# What does a small helical protein need in order to hold a HigA family antidote?

The target is the addiction module HigA family antidote from Arcicella; the sequence shown may be one domain of it.

Target sequence: MEKTFKITENILPANPTHPGMILQDEMKERQLTQKQLSDLLGVSQPLLSEIINQKRRISIEMALKLESILETPAETWLNLQKRYDYVTTYQRNLKLLEKLQLSQQRKKSLLEALA

Starting binder: MLEKMFRVERRWLKKLFDQYRKQLKKKKNSEEVEKVIKAIKFDYEQFGSIFKKYFPSPDDLVEEILKGL

Here is the predicted structure of the unmutated complex.
């Protein structure tokens, strides 16, 4: 049995910042294009573009490559990815649970009123 | 003295702080403000490895966010 809801509906983390947005900001700071960074990382430019646009997760392998090139610890990238995944999934699940609970509460209230 | 913060972590924290500060500025009463503070503490409890480098407790994180209001 998994924990799929929280007791208080208003305890939500801030909207998560995409790890790809942070990577893009770092590239701008270093004046690196996607082509230049993908060449340094030894990956295709489309793969890097997918990470920047949050279409692809930052893997352990990519995090280690980013550490080697950008000197930010791999653990930092993995933690940002983990928080993003947790918060977005949590928020999606809360919205789904809220819709299901509201629908069931309305049905229950109607049935009680008819009794 | 605080440890030197990596630029990536600083940028991420700044965006996080800005998001919570926007939430706090929209709240009209103490009850709604307390809900945002609880969300900040929940964030700290869930992702302490990110925050504990710079904030010894959830209250320290909350205090720093509140300073920017």
């Amino acid at each position: 049995m998994e924990k799929t809801f929280k007791i208080t509906e208003n305890i939500l983390p801030a909207n998560p910042t995409h790890p790809g947005m942070i990577l893009q900001d770092e590239m701008k700071e270093r004046q690196l294009t996607q082509k230049q960074l993908s060449d340094l990382l030894g990956v295709s430019q489309p793969l890097l573009s997918e990470i920047i646009n949050q279409k692809r997760r930052i893997s352990i392998e990519m995090a280690l490559k980013l550490e080697s090139i950008l000197e930010t610890p791999a653990e930092t990238w993995l933690n940002l990815q983990k928080r993003y995944d947790y918060v977005t999934t949590y928020q999606r699940n809360l919205k789904l649970l809220e819709k299901l609970q509201l629908s069931q509460q309305r049905k229950k209230s109607l049935l009680e009123a008819l009794a | 003295m605080l440890e030197k913060m990596f630029r990536v972590e600083r940028r991420w924290l700044k965006k996080l702080f800005d998001q919570y500060r926007k939430q706090l500025k929209k709240k009209k009463n103490s009850e709604e403000v307390e809900k945002v503070i609880k969300a900040i503490k929940f964030d700290y409890e869930q992702f302490g490895s990110i925050f504990k480098k710079y904030f010894p407790s959830p209250d320290d994180l909350v205090e720093e966010i509140l300073k920017g209001l």

Every structure below, and the direction of every binding change, is predicted computationally and not confirmed by measurement.

## 1. p.Ala39Phe, p.Phe47Gln and p.Ser49Glu

What happens when the starting design, which is the first current lead, takes these three substitutions? Binder Ala39, on helix 2, lies lightly against target Ile11, Leu12 and Pro13. Phe47, in the loop after that helix, rests on target Arg83, Tyr86 and Val87. Ser49, further along the loop, only grazes Asn79.

Predicted binding is reduced, so the lead stays as it is. Phe39 does reach Phe5, Ile11 and Leu12, but Gln47 loses Val87, and Glu49 still only grazes Asn79. Trading an aromatic ring for a polar side chain at 47 may cost more than the new ring at 39 returns, though the trial cannot separate the three.

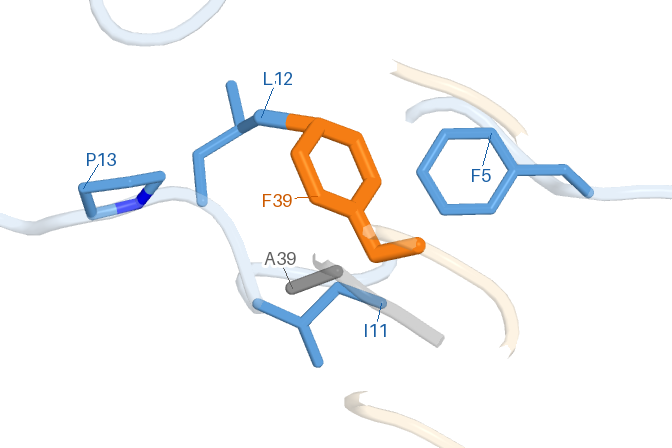
p.Ala39Phe in close-up, with the old side chain gray, the new one orange, and the target's Phe5, Ile11, Leu12 and Pro13 blue. Dashes in these pictures mark polar contacts in a single prediction; some don't hold up in repeat predictions, and the text doesn't count them.

## 2. p.Arg11Phe, p.Ser49Glu and p.Phe51Tyr

Can a ring replace a charge on helix 1? Binder Arg11 lies along target Asp25 and forms a salt bridge with Glu29. Ser49 grazes Asn79, and Phe51, in the same loop, has no steady partner on the target.

The combination is predicted to strengthen binding, and all three substitutions pass into the current lead. Phe11 gives up the salt bridge and settles against Ile22, Asp25 and Glu26. Glu49 sits near Glu75, a like charge that should not help, and Tyr51 comes only lightly near Arg83. The hydrophobic contact with Ile22 is a plausible source of the gain, but no variant isolates it.

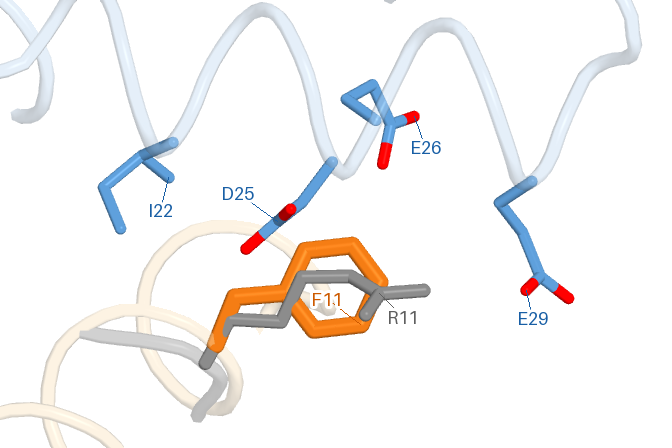
p.Arg11Phe in close-up, with target residues Ile22, Asp25, Glu26 and Glu29.

## 3. p.Leu16Phe and p.Phe47Gln

Does a larger side chain help at position 16 while 47 turns polar? Binder Leu16, on helix 1, makes slight contact with target Arg83. Phe47 covers Arg83 and Tyr86.

The pair scores below the current lead in predicted binding. Phe16 now lies firmly against Arg83, and Gln47 keeps both of its neighbors. Elsewhere, Gln19 loses a hydrogen bond to Thr17, and Ile50 loses its contact with Arg83. Gln47 lacks the aromatic, nonpolar surface of Phe47, which may matter here, but Phe16 could equally be at fault.

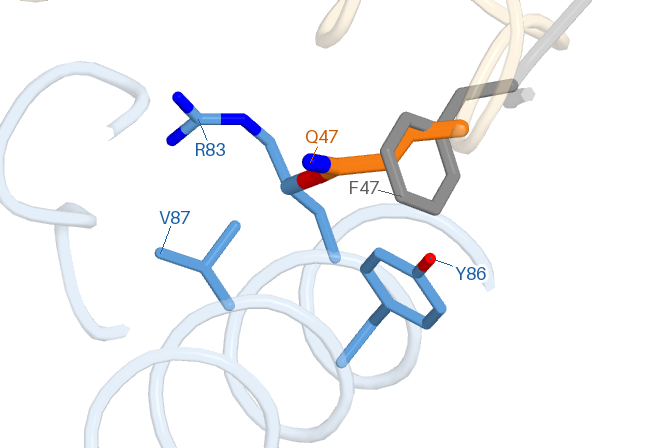
p.Phe47Gln in close-up, with target residues Arg83, Tyr86 and Val87.

## 4. p.Phe6Met, p.Tyr20Glu and p.Asp43Thr

What if three separate parts of the interface change at once? Binder Phe6, in the loop before helix 1, covers target Pro73. Tyr20, on helix 1, sits on Pro13. Asp43, on helix 2, touches Leu12 and forms a salt bridge with Arg83.

Predicted affinity is much lower, and the lead is kept. Met6 holds Pro73 and adds Thr76, Glu20 is left with a faint contact to Ala14, and Thr43 moves to Pro13. Threonine has no charge to pair with Arg83, so the lost salt bridge is a likely contributor, though not an isolated one.

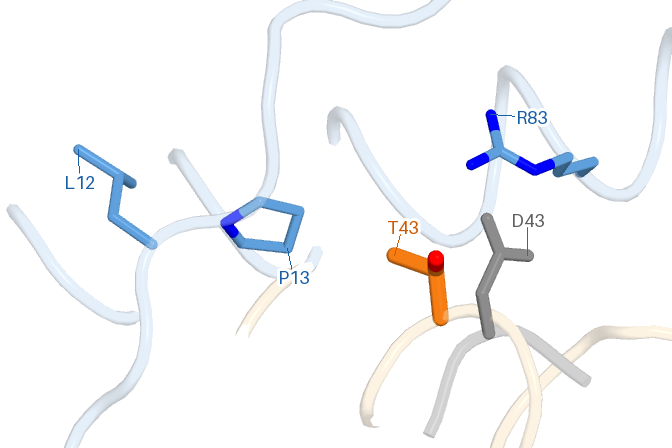
p.Asp43Thr in close-up, with target residues Leu12, Pro13 and Arg83.

## 5. p.Gln46Val, p.Glu49Thr and p.Ile50Trp

Would the loop after helix 2 do better with less charge and more bulk? Binder Gln46, near the end of helix 2, lightly meets target Tyr86. Glu49 faces the like charge of Glu75, and Ile50 rests on Asn79 and Arg83.

Together these are predicted to be deleterious. Val46 finds no steady partner, and Thr49 touches Glu75 and Asn79 only weakly. Trp50 keeps Asn79 but loses Arg83. The larger ring may simply fit this spot less well, and removing the like charge at 49 does not make up for it.

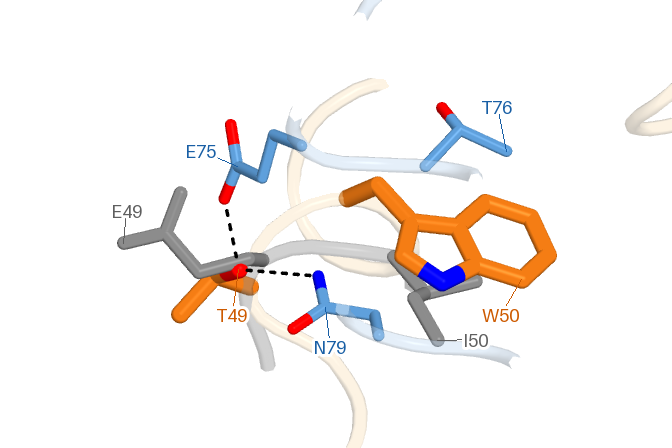
p.Ile50Trp and p.Glu49Thr in close-up, the old binder laid onto the new pose, with target residues Glu75, Thr76 and Asn79.

## 6. p.Phe6Asp and p.Lys15Ile

Can a hydrophobic and a charged position trade character? Binder Phe6 covers target Pro73. Lys15, midway along helix 1, touches Ile22 and forms a salt bridge with Asp25.

This exchange is predicted to weaken binding. Asp6 leaves Pro73 and hydrogen-bonds to Thr72, while Ile15 shifts to Thr17. Isoleucine cannot pair with Asp25, so the lost charge pairing probably contributes, alongside the lost ring at position 6.

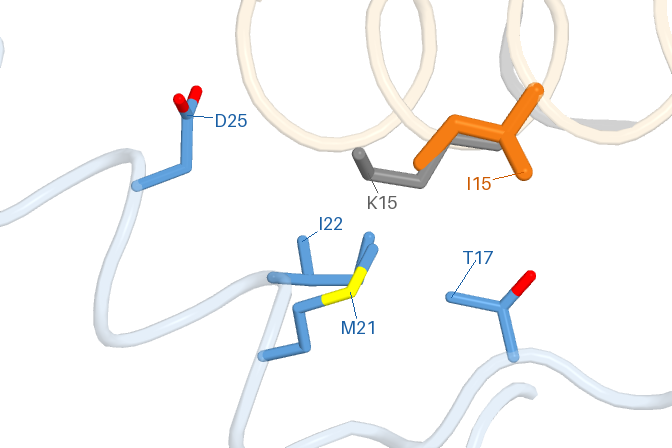
p.Lys15Ile in close-up, with target residues Thr17, Met21, Ile22 and Asp25.

## 7. p.Phe6Leu and p.Phe47Glu

Arg83 is positively charged, so might an acid at binder position 47 suit it? Phe47 lies over target Arg83 and Tyr86, and Phe6 over Pro73.

Even so, predicted binding is reduced. Leu6 stays on Pro73. Glu47 remains beside Arg83, without a modelled salt bridge, and loses Tyr86. Binder Glu9 also loses its hydrogen bond to target Thr76. The likely lesson is that charge at 47 does not replace a ring beside Tyr86, although Leu6 may share the cost.

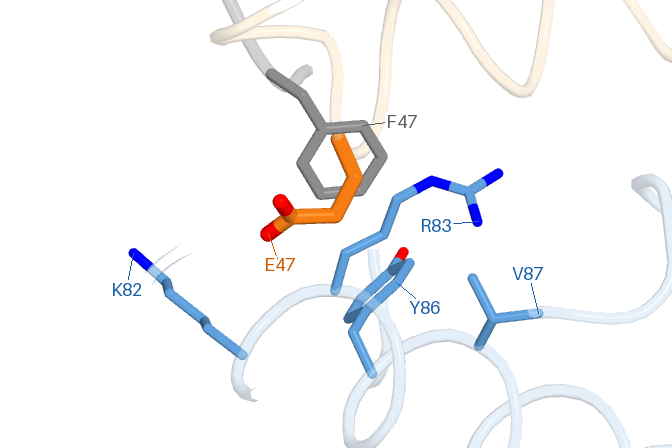
p.Phe47Glu in close-up, with target residues Lys82, Arg83, Tyr86 and Val87.

## 8. p.Leu16Trp and p.Asp43Tyr

What do two large aromatic side chains do here? Binder Leu16 has a slight contact with target Arg83, while Asp43 touches Leu12 and forms a salt bridge with Arg83.

The variant falls far below the current lead in predicted binding. The model does not place it reliably, so its new contacts cannot be read. Tyrosine lacks the negative charge that aspartate offers Arg83, which may be part of the problem, but Trp16 arrives at the same time.

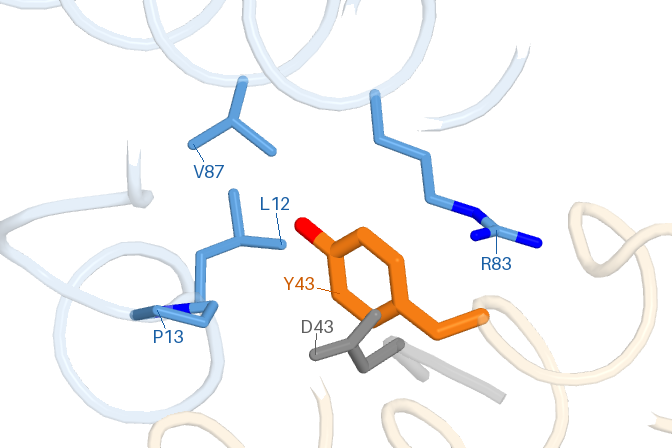
p.Asp43Tyr in close-up, with target residues Leu12, Pro13, Arg83 and Val87.

## 9. p.Phe42Leu and p.Ile50Leu

Does leucine serve better than the side chains now at these two positions? Binder Phe42, on helix 2, sits among target Phe5, Ile11 and Leu12. Ile50, in the following loop, rests on Asn79 and Arg83.

Predicted affinity is higher, and both substitutions join the current lead. Leu42 gives up Leu12 but now meets Glu2, Lys3, Thr4, Phe5 and Ile11. Leu50 keeps its two neighbors and adds Leu80. Two flexible hydrophobic side chains seem to suit these nonpolar surfaces, though how much each contributes is unknown.

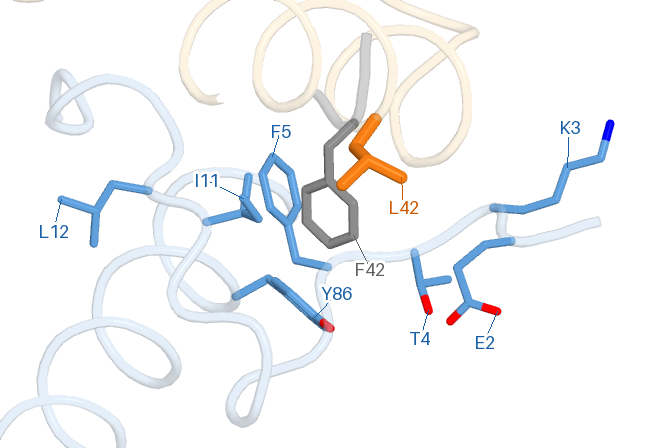
p.Phe42Leu in close-up, with target residues Glu2, Lys3, Thr4, Phe5, Ile11, Leu12 and Tyr86.

## 10. p.Trp12Phe, p.Leu16Val and p.Lys38Glu

How much can be trimmed from helix 1 while a charge flips on helix 2? Binder Trp12 covers target Ile22, Leu80 and Arg83. Leu16 lightly touches Ala14 and Arg83. Lys38 lies on Ile11 and forms a salt bridge with the target's Glu9.

The set is predicted to be deleterious. Phe12 keeps Leu80 and Arg83 but no longer reaches Ile22, Val16 keeps only a faint contact with Arg83, and Glu38 stays on Ile11 without the salt bridge. The smaller ring at 12 is one plausible cause among three changes.

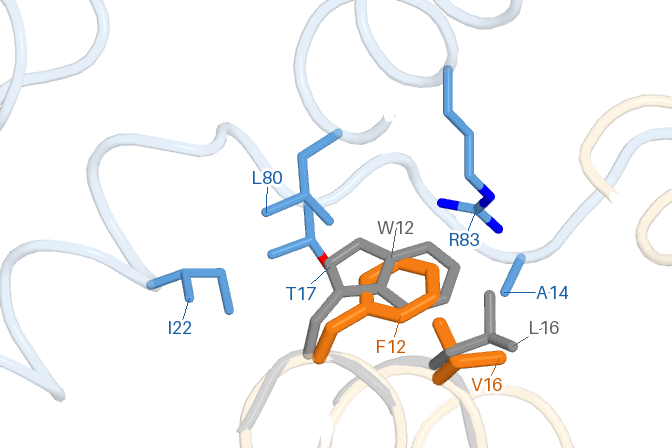
p.Trp12Phe and p.Leu16Val in close-up, with target residues Ala14, Thr17, Ile22, Leu80 and Arg83.

## 11. p.Arg7Lys and p.Leu50Lys

Will lysine do at both ends of this interface? Binder Arg7, at the start of helix 1, forms a salt bridge with target Glu26 and lies along Glu29. Leu50 sits on Asn79, Leu80 and Arg83.

Predicted binding drops steeply. Lys7 switches its salt bridge to Glu29, so that end still has a charge pair. Lys50 has only weak contacts with Glu75, Thr76 and Asn79. A charged side chain is a poor substitute for leucine against Leu80, and probably explains much of the loss.

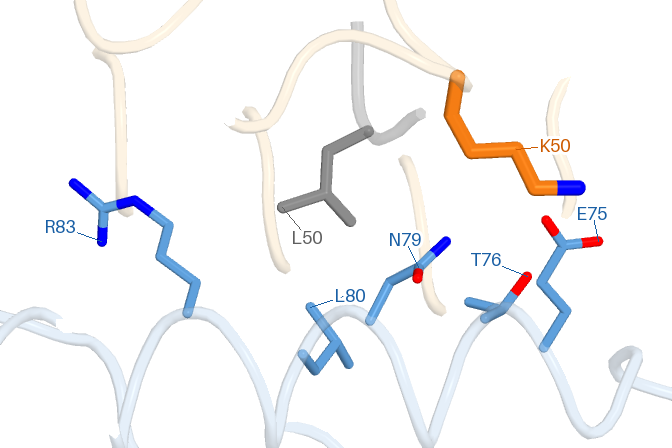
p.Leu50Lys in close-up, with target residues Glu75, Thr76, Asn79, Leu80 and Arg83.

## 12. p.Lys15Arg and p.Lys38Glu

What if one positive charge is kept in a new form and another is reversed? Binder Lys15 touches target Thr17 and Ile22 and pairs with Asp25. Lys38 lies on Ile11 and pairs with the target's Glu9.

Predicted binding is essentially unchanged, and the current lead remains. Arg15 holds Thr17 and the salt bridge to Asp25 but drops Ile22. Glu38 keeps Ile11 and loses its salt bridge. Arginine presumably works at 15 because it carries the same charge, and the pairing at 38 looks dispensable in this setting.

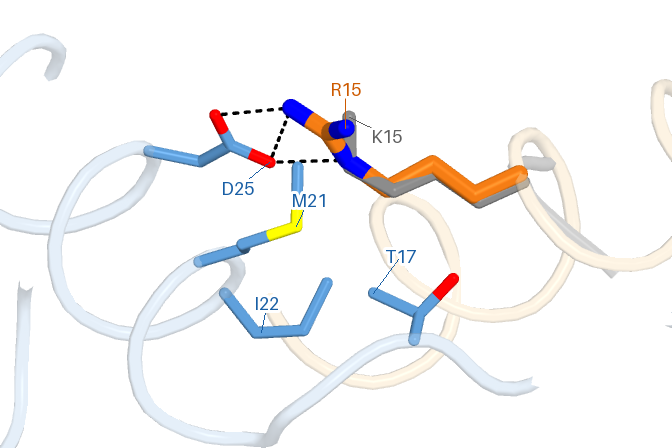
p.Lys15Arg in close-up, with target residues Thr17, Met21, Ile22 and Asp25.

## 13. p.Glu45Ser and p.Gln46Ser

Are the long polar side chains at the end of helix 2 needed? Binder Glu45 lies on target Lys3. Gln46 touches Thr4 and Tyr86, with hydrogen bonds to Tyr86 and to the backbone of Phe5.

The double substitution is predicted to be neutral. Ser45 hydrogen-bonds to the backbone of Lys3, while Ser46 is left with faint contacts to Lys3, Thr4 and Phe5. The contacts do not explain why losing both of Gln46's hydrogen bonds costs so little.

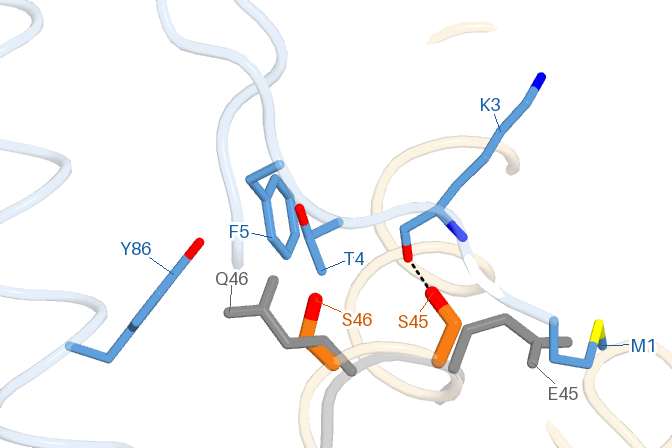
p.Gln46Ser and p.Glu45Ser in close-up, with target residues Met1, Lys3, Thr4, Phe5 and Tyr86.

## 14. p.Ala39Val, p.Glu45Gln and p.Leu50Phe

Can position 50 accept a ring while helix 2 is adjusted? Binder Ala39 touches target Phe5, Glu45 lies on Lys3, and Leu50 contacts Asn79, Leu80 and Arg83.

The result scores far below the current lead in predicted binding. Val39 moves to Ile11, Gln45 only brushes Lys3, and Phe50 keeps just a light touch on Asn79. Phenylalanine is hydrophobic too, so its size or shape, rather than its polarity, may be the trouble at 50.

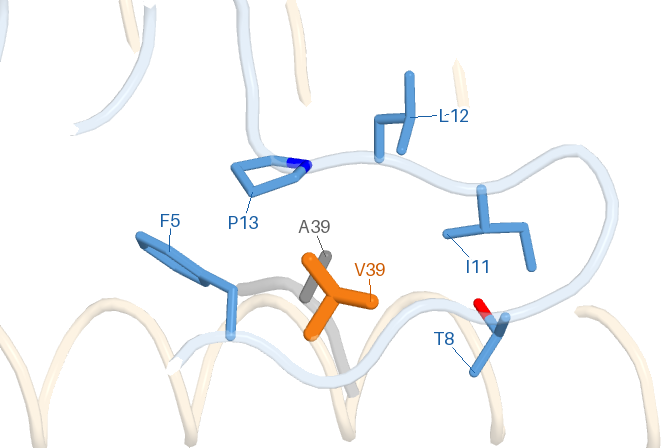
p.Ala39Val in close-up, with target residues Phe5, Thr8, Ile11, Leu12 and Pro13.

## 15. p.Leu42Ala and p.Tyr51Leu

How much does the side chain at 42 matter? Binder Leu42 meets target Glu2, Lys3, Thr4, Phe5 and Ile11. Tyr51 only grazes Arg83.

Predicted affinity is far lower. Ala42 retains a slight contact with Ile11, and Leu51 has no steady one. Nearby, Lys35 and Lys38 also come away from Ile11. Alanine is probably too small to fill the space leucine occupies, and Tyr51 has little contact to lose.

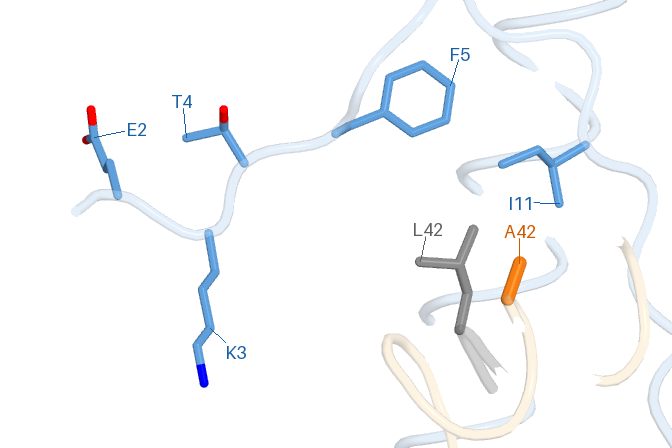
p.Leu42Ala in close-up, with target residues Glu2, Lys3, Thr4, Phe5 and Ile11.

## 16. p.Tyr20Ile and p.Asp43Leu

Could purely hydrophobic side chains take over at 20 and 43? Binder Tyr20 rests on target Pro13 and Ala14 and hydrogen-bonds to the backbone of Ala14. Asp43 touches Phe5 and forms a salt bridge with Arg83.

The pair is predicted to weaken binding severely, and the model gives no dependable placement from which to read contacts. Neither newcomer can supply the polar interaction it replaces, which is a reasonable but untested explanation.

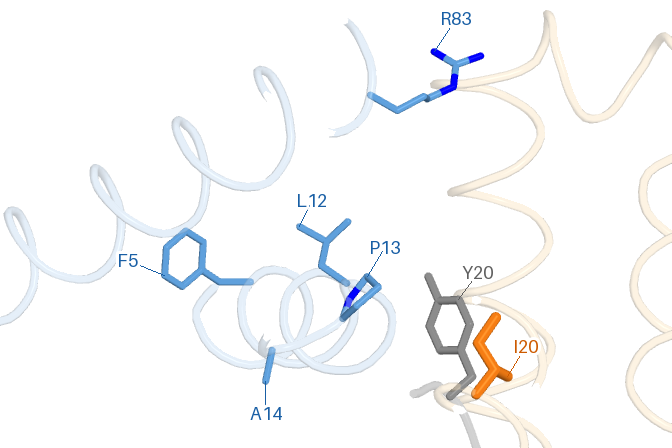
p.Tyr20Ile in close-up, with target residues Phe5, Leu12, Pro13, Ala14 and Arg83.

## 17. p.Trp12Tyr and p.Glu45Ser

Is tryptophan essential at 12? Binder Trp12 covers target Ile22, Leu80 and Arg83, and Glu45 lies on Lys3.

Predicted binding holds level, and the lead does not change. Tyr12 stays on Ile22 and Leu80 and hydrogen-bonds to Arg83, while Ser45 hydrogen-bonds to the backbone of Lys3. Tyrosine seems to suffice because it is aromatic and can also offer Arg83 a polar partner.

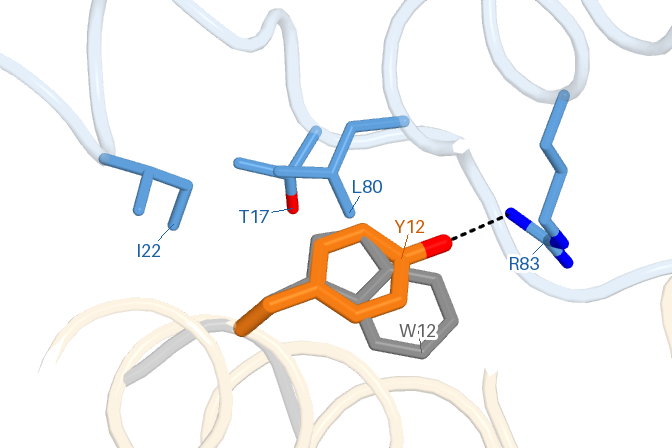
p.Trp12Tyr in close-up, with target residues Thr17, Ile22, Leu80 and Arg83.

## 18. p.Phe6His, p.Glu9Lys and p.Phe47Met

What follows when both loop phenylalanines and a helix 1 acid change together? Binder Phe6 covers target Pro73, Glu9 hydrogen-bonds to Thr76, and Phe47 lies over Arg83 and Tyr86.

Predicted binding is greatly reduced. The variant has no trustworthy modelled position, so its contacts cannot explain the loss. Lysine does reverse the charge at 9, but any of the three could be responsible.

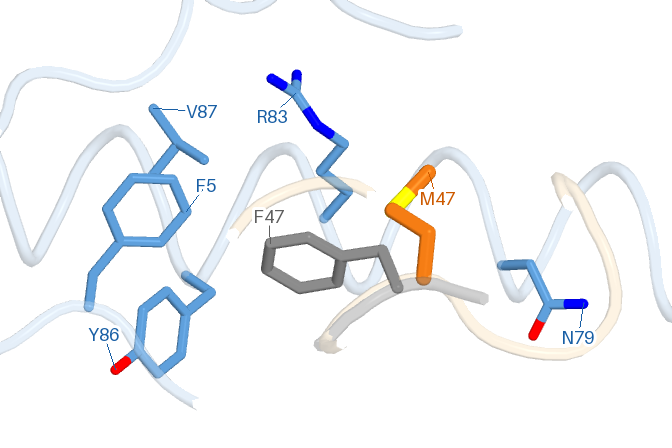
p.Phe47Met in close-up, the variant laid onto the earlier design's pose, with target residues Phe5, Asn79, Arg83, Tyr86 and Val87.

## Which design stands at the end?

The best design is the lead from trial 9, which carries p.Arg11Phe, p.Phe42Leu, p.Ser49Glu, p.Ile50Leu and p.Phe51Tyr. Its predicted binding is far above that of the starting design.

Final binder: MLEKMFRVERFWLKKLFDQYRKQLKKKKNSEEVEKVIKAIKLDYEQFGELYKKYFPSPDDLVEEILKGL

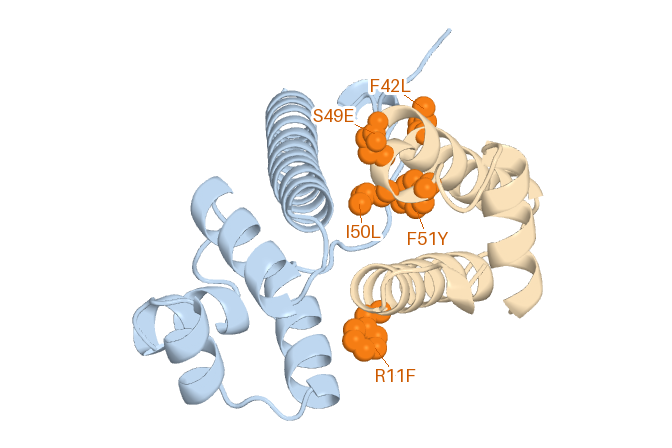
The whole final complex, target pale blue and binder pale orange, with the side chains that differ from the start shown as orange spheres.

## What does this target want from a binder?

The predictions favor hydrophobic side chains of the right size at two places on the binder: leucine at 42, against target Phe5 and Ile11, and leucine at 50, against Leu80 and Arg83. Alanine at 42, and tryptophan, lysine or phenylalanine at 50, all appear in weaker variants, though always in company. At 12 they favor an aromatic side chain that reaches Ile22 and Leu80; tyrosine is tolerated. Phe11 belongs to a favorable set but is never tested alone.

Charge matters in particular spots. A positive side chain at 15 suits target Asp25, whether lysine or arginine. An acid at 43 suits Arg83: all three trials that remove it fall far behind, each with another substitution present.

Phe6, Tyr20 and Phe47 are best kept, since every trial that replaces one is predicted to lose binding, again never in isolation. The same caution covers added bulk at 39 and any change at 16. Positions 45 and 46 look more forgiving, as serine at both is neutral, and Glu38 is tolerated in one pairing. What the predictions advise against is losing the acid at 43, or putting a charge or a poorly fitting ring where leucine 50 sits.